# Substitutions in a minibinder against a MaoC-like dehydratase domain

Target sequence: MTTPAPGAASGAPHPVKLGPFDAEFLADLPYDPSVLFFDELLEVDAARSLVRCRMPTDRPMPLVDAQRAHPLLHPRHVAGAILVHATGMLGFVHAYHLLGLRHREGWIGYGTNIHRVVFRKLVQPGAPIEATCVATRSRLGVKRHMIRYEFEFRHEGSVCYEGDQTAVWMRVQDVPAMDSRAELGESERSLA

Starting 90-residue binder: SKVKFFILILIFIDEDGDIAKFDSFFLPYDDEEDLKELLRFVLEDFIRDSKPYGDGEYIIEVSNADGELSEEELDDILEIAQDILSELLS

The two are predicted to dock like this:
Amino acid sequence: MTTPAPGAASGAPHPVKLGPFDAEFLADLPYDPSVLFFDELLEVDAARSLVRCRMPTDRPMPLVDAQRAHPLLHPRHVAGAILVHATGMLGFVHAYHLLGLRHREGWIGYGTNIHRVVFRKLVQPGAPIEATCVATRSRLGVKRHMIRYEFEFRHEGSVCYEGDQTAVWMRVQDVPAMDSRAELGESERSLA
Amino acid sequence: SKVKFFILILIFIDEDGDIAKFDSFFLPYDDEEDLKELLRFVLEDFIRDSKPYGDGEYIIEVSNADGELSEEELDDILEIAQDILSELLS
């Protein structure tokens, strides 16, 4: 059971726009959007503390493009390291859309523990992955949040990845306002 | 920066003497109250996760993440963690 984020702007939540991620979210992301891997927000459910996103696999991907062609020994696949990284990206999606956290306001997330990770099958690139992040336990504070997540990735109708992981979000005191020109430079590079 | 990091290892040994649960954490904190809240959260989770294995023994280990903490600071963290564990198990 989770509590609403203390950073909610009003007593009535604004609807979260599904589909392609908006420019404000992408600008707040501490990674270039090329390694966000998700291209659409499919579901946001505040009651369950759940976000679900779509990851296309029909385009070039790091760690897939570098694989040598060994179809019997090492079939080409969406590497497990991509899936683990993607859980961090889902954590950013969750924090931004459900907890109202902003990196511009000094919130920094740290992955602290992977309690369990299960790779259920190899993922052959082609069909998209649908990935779900649910906060199963939260302790929300003024300057820090501790959140335990469950992750489930599905490909072609079946589970390919399960995760049970903990992260800590901390707000850095006295963060200087980010230079908007520096932020635009990162955003321009990200849009390329 | 005020944020510090350490590695926490938690081990639960069941009544047969087997390691039934093992977790390793990379943990950030910035002051002692933050540290206590973090350790309580993590220890509560670990105790809850260990309950299905029955009665047993808990072991806590603390080590440096990036070499930024002194041996004295690591010992202080371990002492705090042991105190919290004792409280939670009482």
């Amino acid at each position: 059971m989770t509590t609403p984020a203390p950073g909610a702007a009003s007593g009535a939540p604004h609807p979260v726009k599904l589909g392609p991620f908006d420019a404000e979210f992408l600008a707040d992301l501490p990674y270039d959007p090329s390694v966000l891997f998700f291209d659409e927000l499919l579901e946001v459910d505040a009651a369950r503390s759940l976000v679900r996103c779509r990851m296309p696999t029909d385009r070039p991907m790091p760690l897939v493009d570098a694989q040598r062609a060994h179809p019997l020994l090492h079939p080409r696949h969406v590497a497990g390291a991509i899936l683990v990284h993607a859980t961090g990206m889902l954590g950013f999606v969750h924090a931004y859309h459900l907890l109202g956290l902003r990196h511009r306001e000094g919130w920094i997330g740290y992955g602290t523990n992977i309690h369990r990770v299960v790779f259920r099958k190899l993922v052959q690139p082609g069909a998209p992955i649908e990935a779900t992040c649910v906060a199963t336990r939260s302790r929300l504070g003024v300057k820090r949040h501790m959140i335990r997540y469950e992750f489930e990735f599905r490909h072609e109708g079946s589970v390919c990845y399960e995760g049970d992981q903990t992260a800590v979000w901390m707000r850095v005191q006295d963060v200087p306002a980010m230079d908007s020109r520096a932020e635009l430079g990162e955003s321009e590079r990200s849009l390329a | 920066s005020k944020v510090k990091f350490f590695i926490l290892i938690l081990i639960f040994i069941d009544e047969d003497g087997d390691i039934a649960k093992f977790d390793s954490f990379f943990l950030p904190y910035d002051d002692e109250e933050d540290l206590k809240e973090l350790l309580r959260f993590v220890l509560e989770d670990f105790i809850r996760d260990s309950k299905p294995y029955g009665d047993g023994e808990y072991i806590i280990e603390v080590s440096n993440a990036d070499g930024e903490l002194s041996e004295e600071e690591l010992d202080d963290i371990l002492e705090i963690a042991q105190d919290i564990l004792s409280e939670l198990l009482s």

The target is the N-terminal of MaoC-like dehydratase domain-containing protein from Polyangiaceae. In the starting complex, the binder's second strand lies along target Tyr110, Thr112, Asn113 and His115. Its first helix and the preceding loop face target Met146 and a basic patch formed by Arg137, Arg139, Lys143, Arg144 and Arg148. All structures and binding effects described here are computed, and none has been measured.

## Step 1. Asp34Glu

Asp34Glu, in the binder's first helix, is predicted to strengthen binding relative to the starting design. Asp34 packs against target Arg144 and forms a salt bridge with it, whereas Glu34, one methylene longer, rests against Lys143. The binder's second strand also adjusts: Asp23 gains a hydrogen bond to target Asn113, and Phe26 trades a backbone hydrogen bond with Thr112 for one with Tyr110. Extra reach may let the helix and strand settle together, although these contacts offer no single explanation. Glu34 is carried forward.

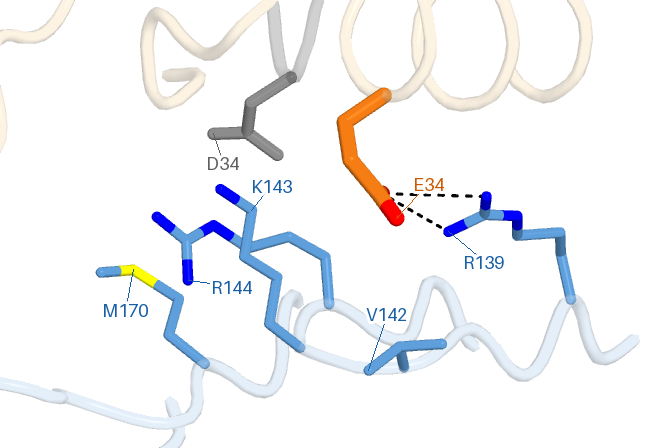
Asp34Glu near target Arg139, Lys143 and Arg144, with the old side chain in gray, the new one in orange and target residues in blue. In every panel, a dashed line is a polar contact in that particular model; the text follows the consensus of the predictions, so the two can differ.

## Step 2. Asp23Trp

Asp23Trp is predicted to be harmless, with no real gain over the best design so far. On the binder's second strand, Asp23 hydrogen-bonds to target Asn113 and His115. Tryptophan gives up these bonds and packs against His115, while neighboring Ser24 gains a backbone hydrogen bond to Asn113. The new contacts may roughly offset the old ones. Asp23 stays.

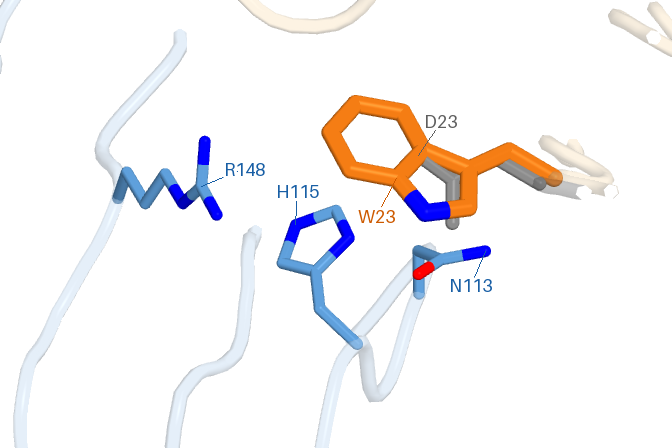
Asp23Trp beside target Asn113, His115 and Arg148.

## Step 3. Pro28Asp and Asp30Glu

Together, Pro28Asp and Asp30Glu come out far behind in the prediction. Pro28, on the binder's second strand, packs against target Val168 and Met170, and aspartate replaces this with a salt bridge to Arg144. In the adjoining loop, Glu30 retains the bridge to target Lys143 but loses the one to Arg144. Binder Val3 and Phe5 also leave Met170. A new charge pair seems poor compensation for lost nonpolar packing, but the two effects cannot be separated here. Neither substitution is kept.

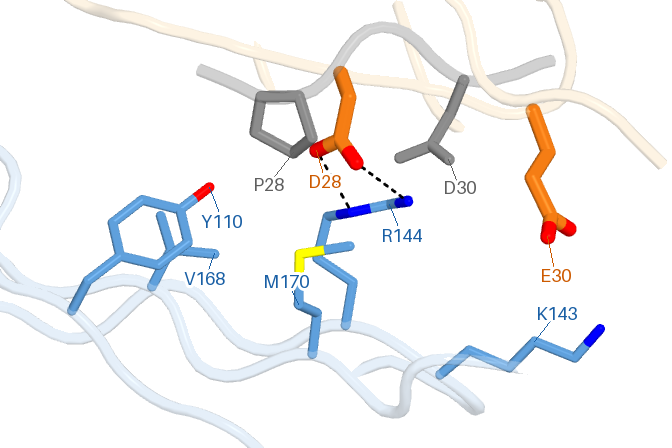
Pro28Asp and Asp30Glu with target Lys143, Arg144, Val168 and Met170.

## Step 4. Pro28Ala and Glu34Asp

Combining Pro28Ala with Glu34Asp is predicted to destabilize the complex severely, and the binder can no longer be placed reliably. Alanine removes the ring that meets target Val168 and Met170, while aspartate shortens the helix side chain that touches Lys143. The starting design docks with Asp34, which hints that proline's shape or rigidity matters. Both substitutions are discarded.

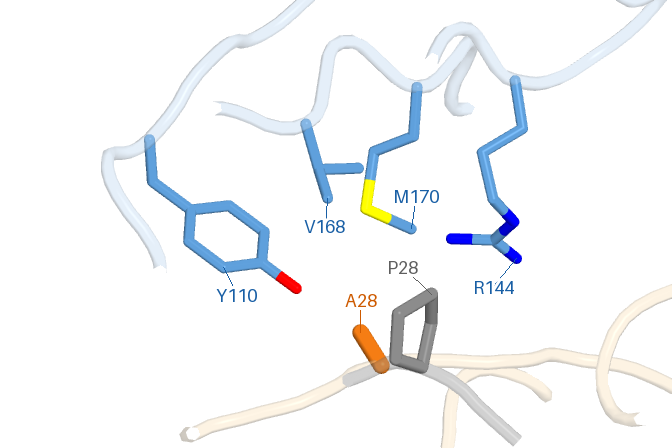
Pro28Ala near target Tyr110, Arg144, Val168 and Met170.

## Step 5. Glu34Asp and Phe41Leu

Glu34Asp with Phe41Leu is computed to be highly unfavorable, leaving the binding arrangement uncertain. Phe41, in the binder's first helix, spreads across target Arg137, Ser138, Arg139, Met146 and Ile147, and its backbone hydrogen-bonds to Arg137. Leucine is hydrophobic but lacks a broad, flat face to lay against these residues. That may contribute, along with the shortening of residue 34. The pair is dropped.

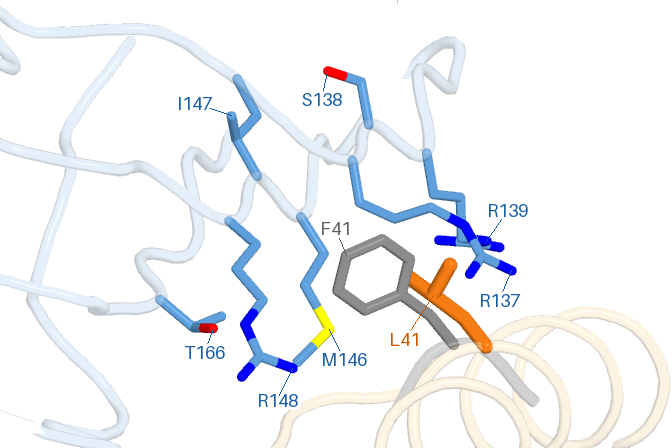
Phe41Leu among target Arg137, Ser138, Arg139, Met146 and Ile147.

## Step 6. Leu38Phe and Asp66Tyr

Leu38Phe and Asp66Tyr together come out ahead in the prediction. In the binder's first helix, Leu38 touches target Met146, and the larger phenylalanine reaches Arg139 as well. Loop residue Asp66 has no consistent partner, whereas Tyr66 packs against target Pro176. Binder Val3 moves from Met170 to Asp174, Phe5 from Tyr110 to Pro176, and Phe41 adds contact with Arg148. Aromatic rings pair well with methionine, arginine and proline, so either substitution could account for the gain. Both join Glu34 in the best design so far.

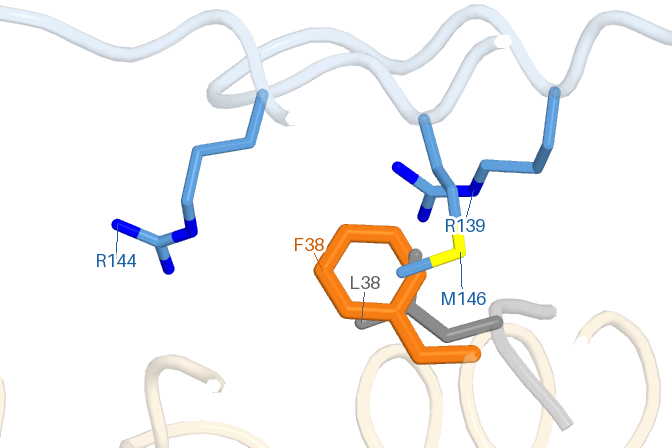
Leu38Phe beside target Arg139, Arg144 and Met146.

## Step 7. Asp23Trp and Phe26Asn

The pairing of Asp23Trp and Phe26Asn is predicted to weaken binding. Trp23 again exchanges hydrogen bonds for packing against target His115. Further along the binder strand, Asn26 preserves the backbone hydrogen bonds to target Tyr110 and Thr112 but loses the ring's contact with Tyr110. Binder Phe5 and Tyr66 also leave Pro176. Lost aromatic packing is a plausible cause, though this step cannot assign it to one substitution. Neither is retained.

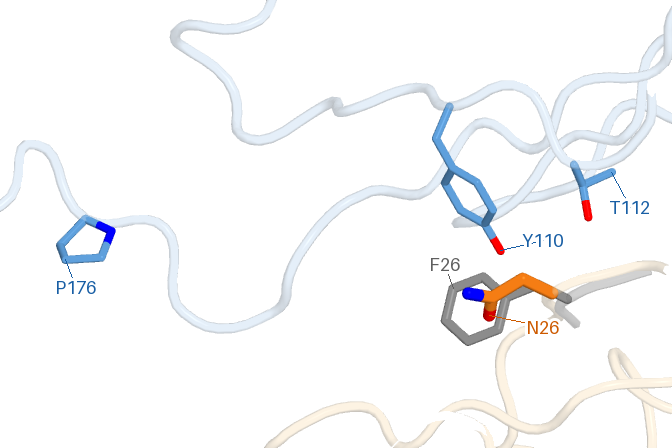
Phe26Asn with target Tyr110, Thr112 and Pro176.

## Step 8. Leu27Lys and Phe41Glu

Leu27Lys plus Phe41Glu is predicted to be very harmful, and no dependable bound arrangement emerges. Binder strand residue Leu27 only grazes target Tyr110, Thr112, Met146 and Val168, while Phe41 covers Met146, Ile147 and the nearby arginines. Both substitutions put charge in place of a hydrophobic group. Glutamate might seem suited to arginines, but burying charges beside nonpolar residues is probably costly. The pair is set aside.

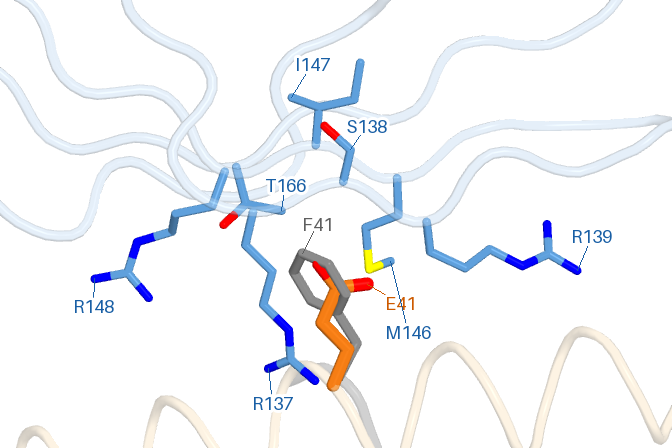
Phe41Glu near target Arg137, Arg139, Met146 and Arg148, with the variant laid onto the earlier design's pose.

## Step 9. Asp23Trp and Ser24Thr

The prediction puts Asp23Trp with Ser24Thr behind the best design so far. Trp23 packs against target His115 and Arg148 in place of its former hydrogen bonds. Thr24 makes a backbone hydrogen bond to Asn113, which serine scarcely contacts. The binder shifts, however, separating its Pro28 from target Arg144, Asp31 from Lys143 and Tyr66 from Pro176. These distant losses may outweigh the local gains, and neither substitution is kept.

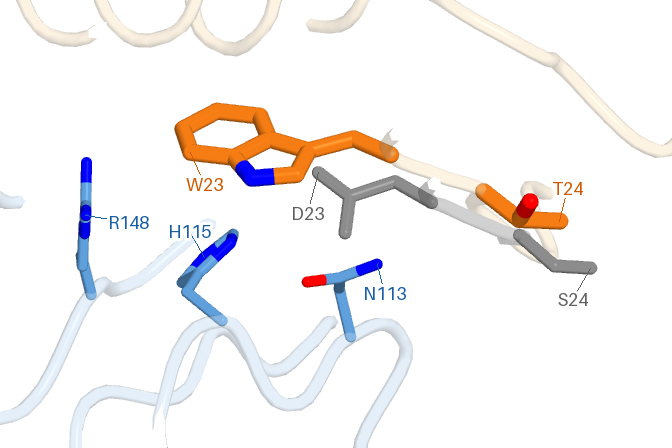
Asp23Trp and Ser24Thr beside target Asn113, His115 and Arg148.

## Step 10. Glu34Asp

On its own, Glu34Asp is predicted to weaken binding sharply. In the best design so far, binder Glu34 forms salt bridges with target Arg139 and Arg144 and packs against the latter. Aspartate hardly reaches Arg144, and the contacts from binder Asp31 to Lys143 and Tyr66 to Pro176 also disappear. Because the charge is unchanged, length appears decisive, in agreement with step 1. This reversion may also explain part of the losses in steps 4 and 5. Glu34 stays.

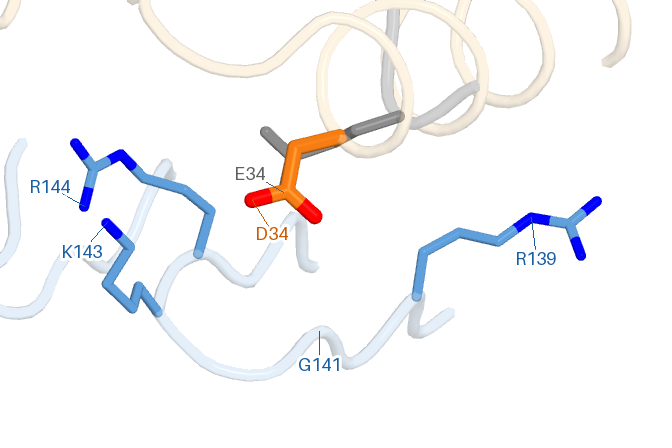
Glu34Asp near target Arg139, Lys143 and Arg144.

## Step 11. Phe26Asn

Phe26Asn alone is computed to be unfavorable. Asparagine still touches and hydrogen-bonds to target Tyr110, but the binder strand loses its backbone bond to Thr112. Since that bond survives in step 7, the feature common to both outcomes is the missing ring. A small polar amide probably complements Tyr110 less well, and Phe26 is retained.

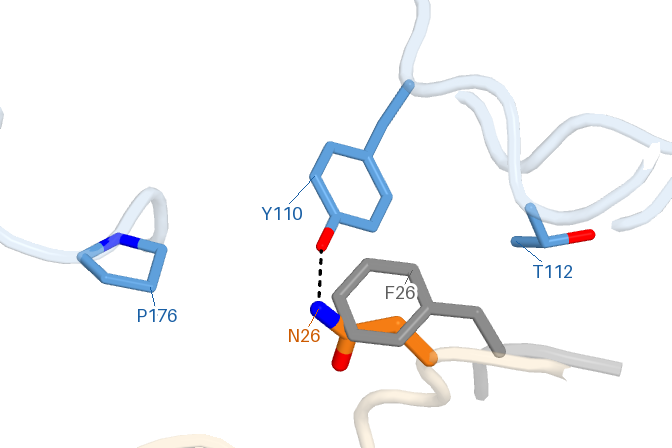
Phe26Asn beside target Tyr110 and Thr112.

## Step 12. Asp30Glu

Asp30Glu leaves predicted binding essentially unchanged. Either acid in this binder loop forms salt bridges with target Lys143 and Arg144, although with glutamate the neighboring Asp31 loses its own bridge to Lys143. The loop seems to accommodate both lengths, which points toward Pro28Asp as the main liability in step 3, on an earlier design. Asp30 remains.

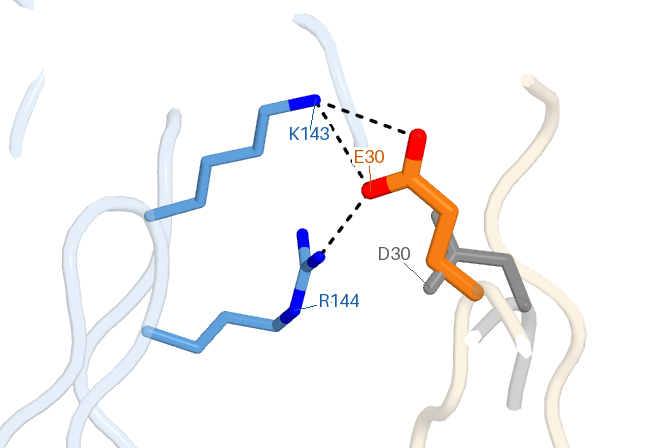
Asp30Glu with target Lys143 and Arg144.

## Step 13. Asp45Gly

Asp45Gly is computed to be neutral. Glycine removes the salt bridges from this position in the binder's first helix to target Arg137 and Arg148, so the contacts alone would suggest a loss. The bridges may contribute little because binder Glu44 and Asp49 also pair with those arginines. The substitution is not adopted.

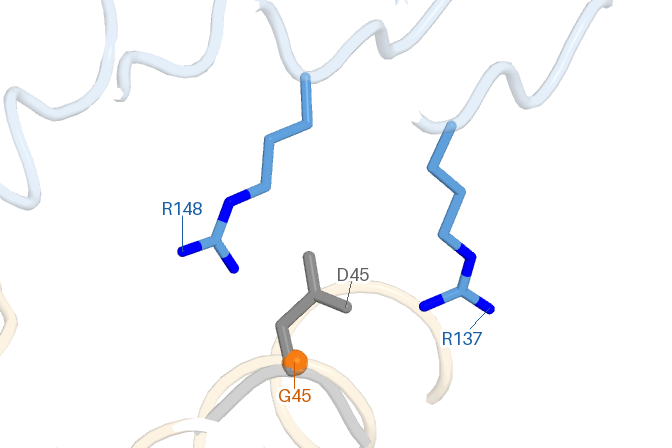
Asp45Gly beside target Arg137 and Arg148.

## Step 14. Glu37Tyr and Val42Thr

Glu37Tyr with Val42Thr is predicted to destabilize the complex greatly, and the binder's position becomes uncertain. Both residues lie in its first helix, where Glu37 forms a salt bridge with target Arg139 and Val42 packs against Met146. Tyrosine removes the charge, and threonine introduces a hydroxyl at a nonpolar contact. Either could be responsible, and both are dropped.

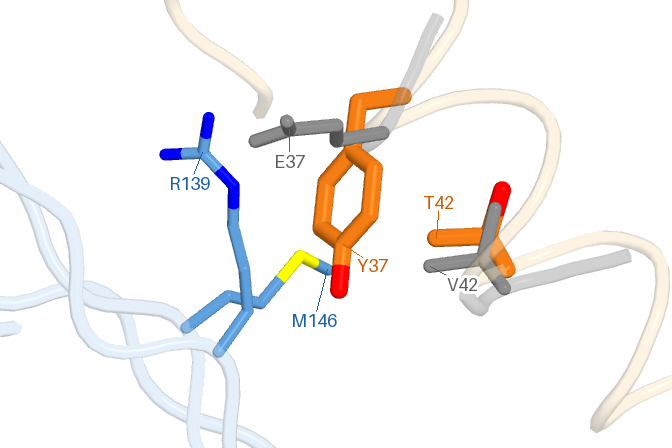
Glu37Tyr and Val42Thr with target Arg139 and Met146.

## Step 15. Asp23Phe and Tyr66Asn

Asp23Phe and Tyr66Asn jointly fall far behind in the prediction. Phe23 packs against target His115 without aspartate's hydrogen bonds, and Asn66 fails to maintain the loop's contact with Pro176. The binder shifts, with Val3 leaving target Asp174 and Phe5 leaving Pro176. An aromatic residue at 23 is tolerated in step 2, so losing Tyr66 may matter more, but no variant tests this alone. Neither is kept.

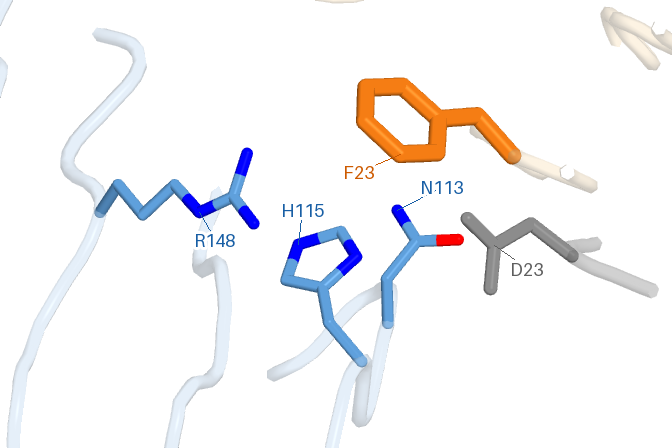
Asp23Phe near target Asn113, His115 and Arg148.

## Step 16. Leu27Gly

Leu27Gly is predicted to be strongly harmful. The leucine's light contacts with target Met146 and Val168 vanish, but these seem too slight to explain the effect. Binder Asp23 also loses its hydrogen bond to Asn113, and Glu34 its salt bridge to Arg144. Leucine may support the binder's strand and its position against the helix, which flexible glycine could not do. Leu27 stays.

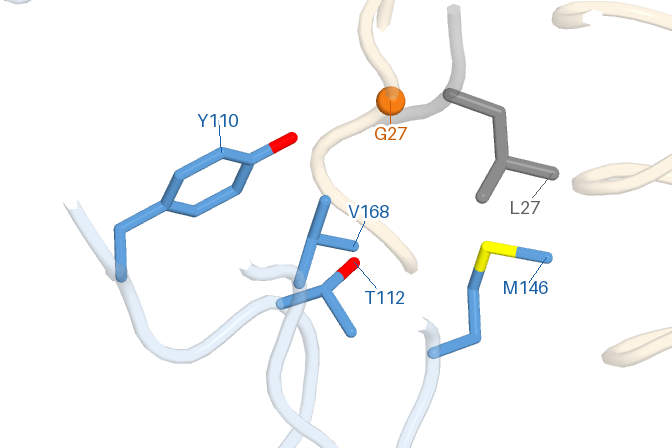
Leu27Gly with target Tyr110, Thr112, Met146 and Val168.

## Step 17. Val3Met and Glu34Lys

Val3Met combined with Glu34Lys is computed to be very unfavorable. Near the binder's N-terminus, Met3 packs against target Met170, whereas valine touches Asp174. Lys34 loses both salt bridges and makes only faint contact with target Arg144. Placing a positive charge among arginines is the likelier cause, given this position's sensitivity in step 10, although Met3 is not tested separately. Both are discarded.

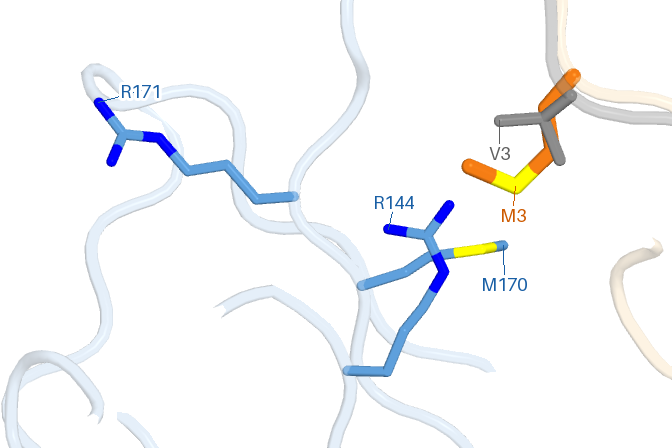
Val3Met near target Arg144, Met170 and Arg171, with the old binder laid onto the new pose.

## The resulting design

The best design overall comes from step 6 and carries Asp34Glu, Leu38Phe and Asp66Tyr. It comes out far ahead of the starting design in the prediction, with a confidently modelled interface.

Final sequence: SKVKFFILILIFIDEDGDIAKFDSFFLPYDDEEELKEFLRFVLEDFIRDSKPYGDGEYIIEVSNAYGELSEEELDDILEIAQDILSELLS

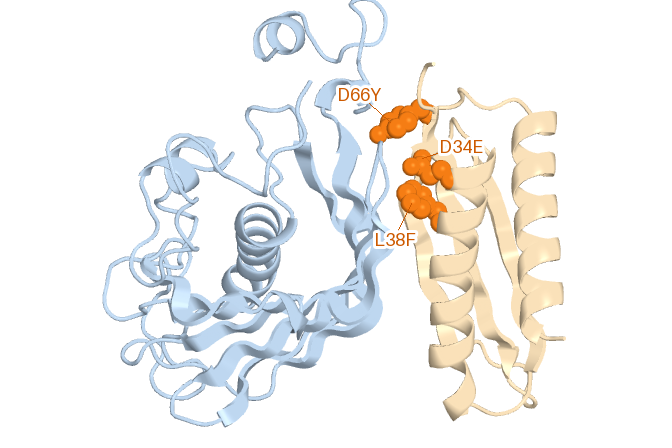
The whole final complex, with the target in pale blue, the binder in pale orange and side chains that differ from the start as orange spheres.

## What the predictions favor

The predictions favor a binder helix that combines hydrophobic packing with well-placed acids. Binder Phe38, Phe41 and Val42 gather around target Met146, while Glu34 and Glu37 pair with the adjacent arginines. The clearest requirement is glutamate's reach at position 34; the other helix preferences rest on paired substitutions.

Along the binder's second strand, the predictions favor backbone hydrogen bonds to target Tyr110 and Thr112, an aromatic ring at 26, leucine at 27 and probably proline at 28. Tyr66 against target Pro176 also appears useful, though its effect is never isolated.

There is more freedom at binder position 30, which accepts either acid, and at 45, which can lose its salt bridges. Aromatic residues at 23 bring no predicted gain. The changes to avoid are shortening or reversing the acid at 34, removing the side chain at 27, and putting polar or charged groups in place of the hydrophobic residues that line the interface.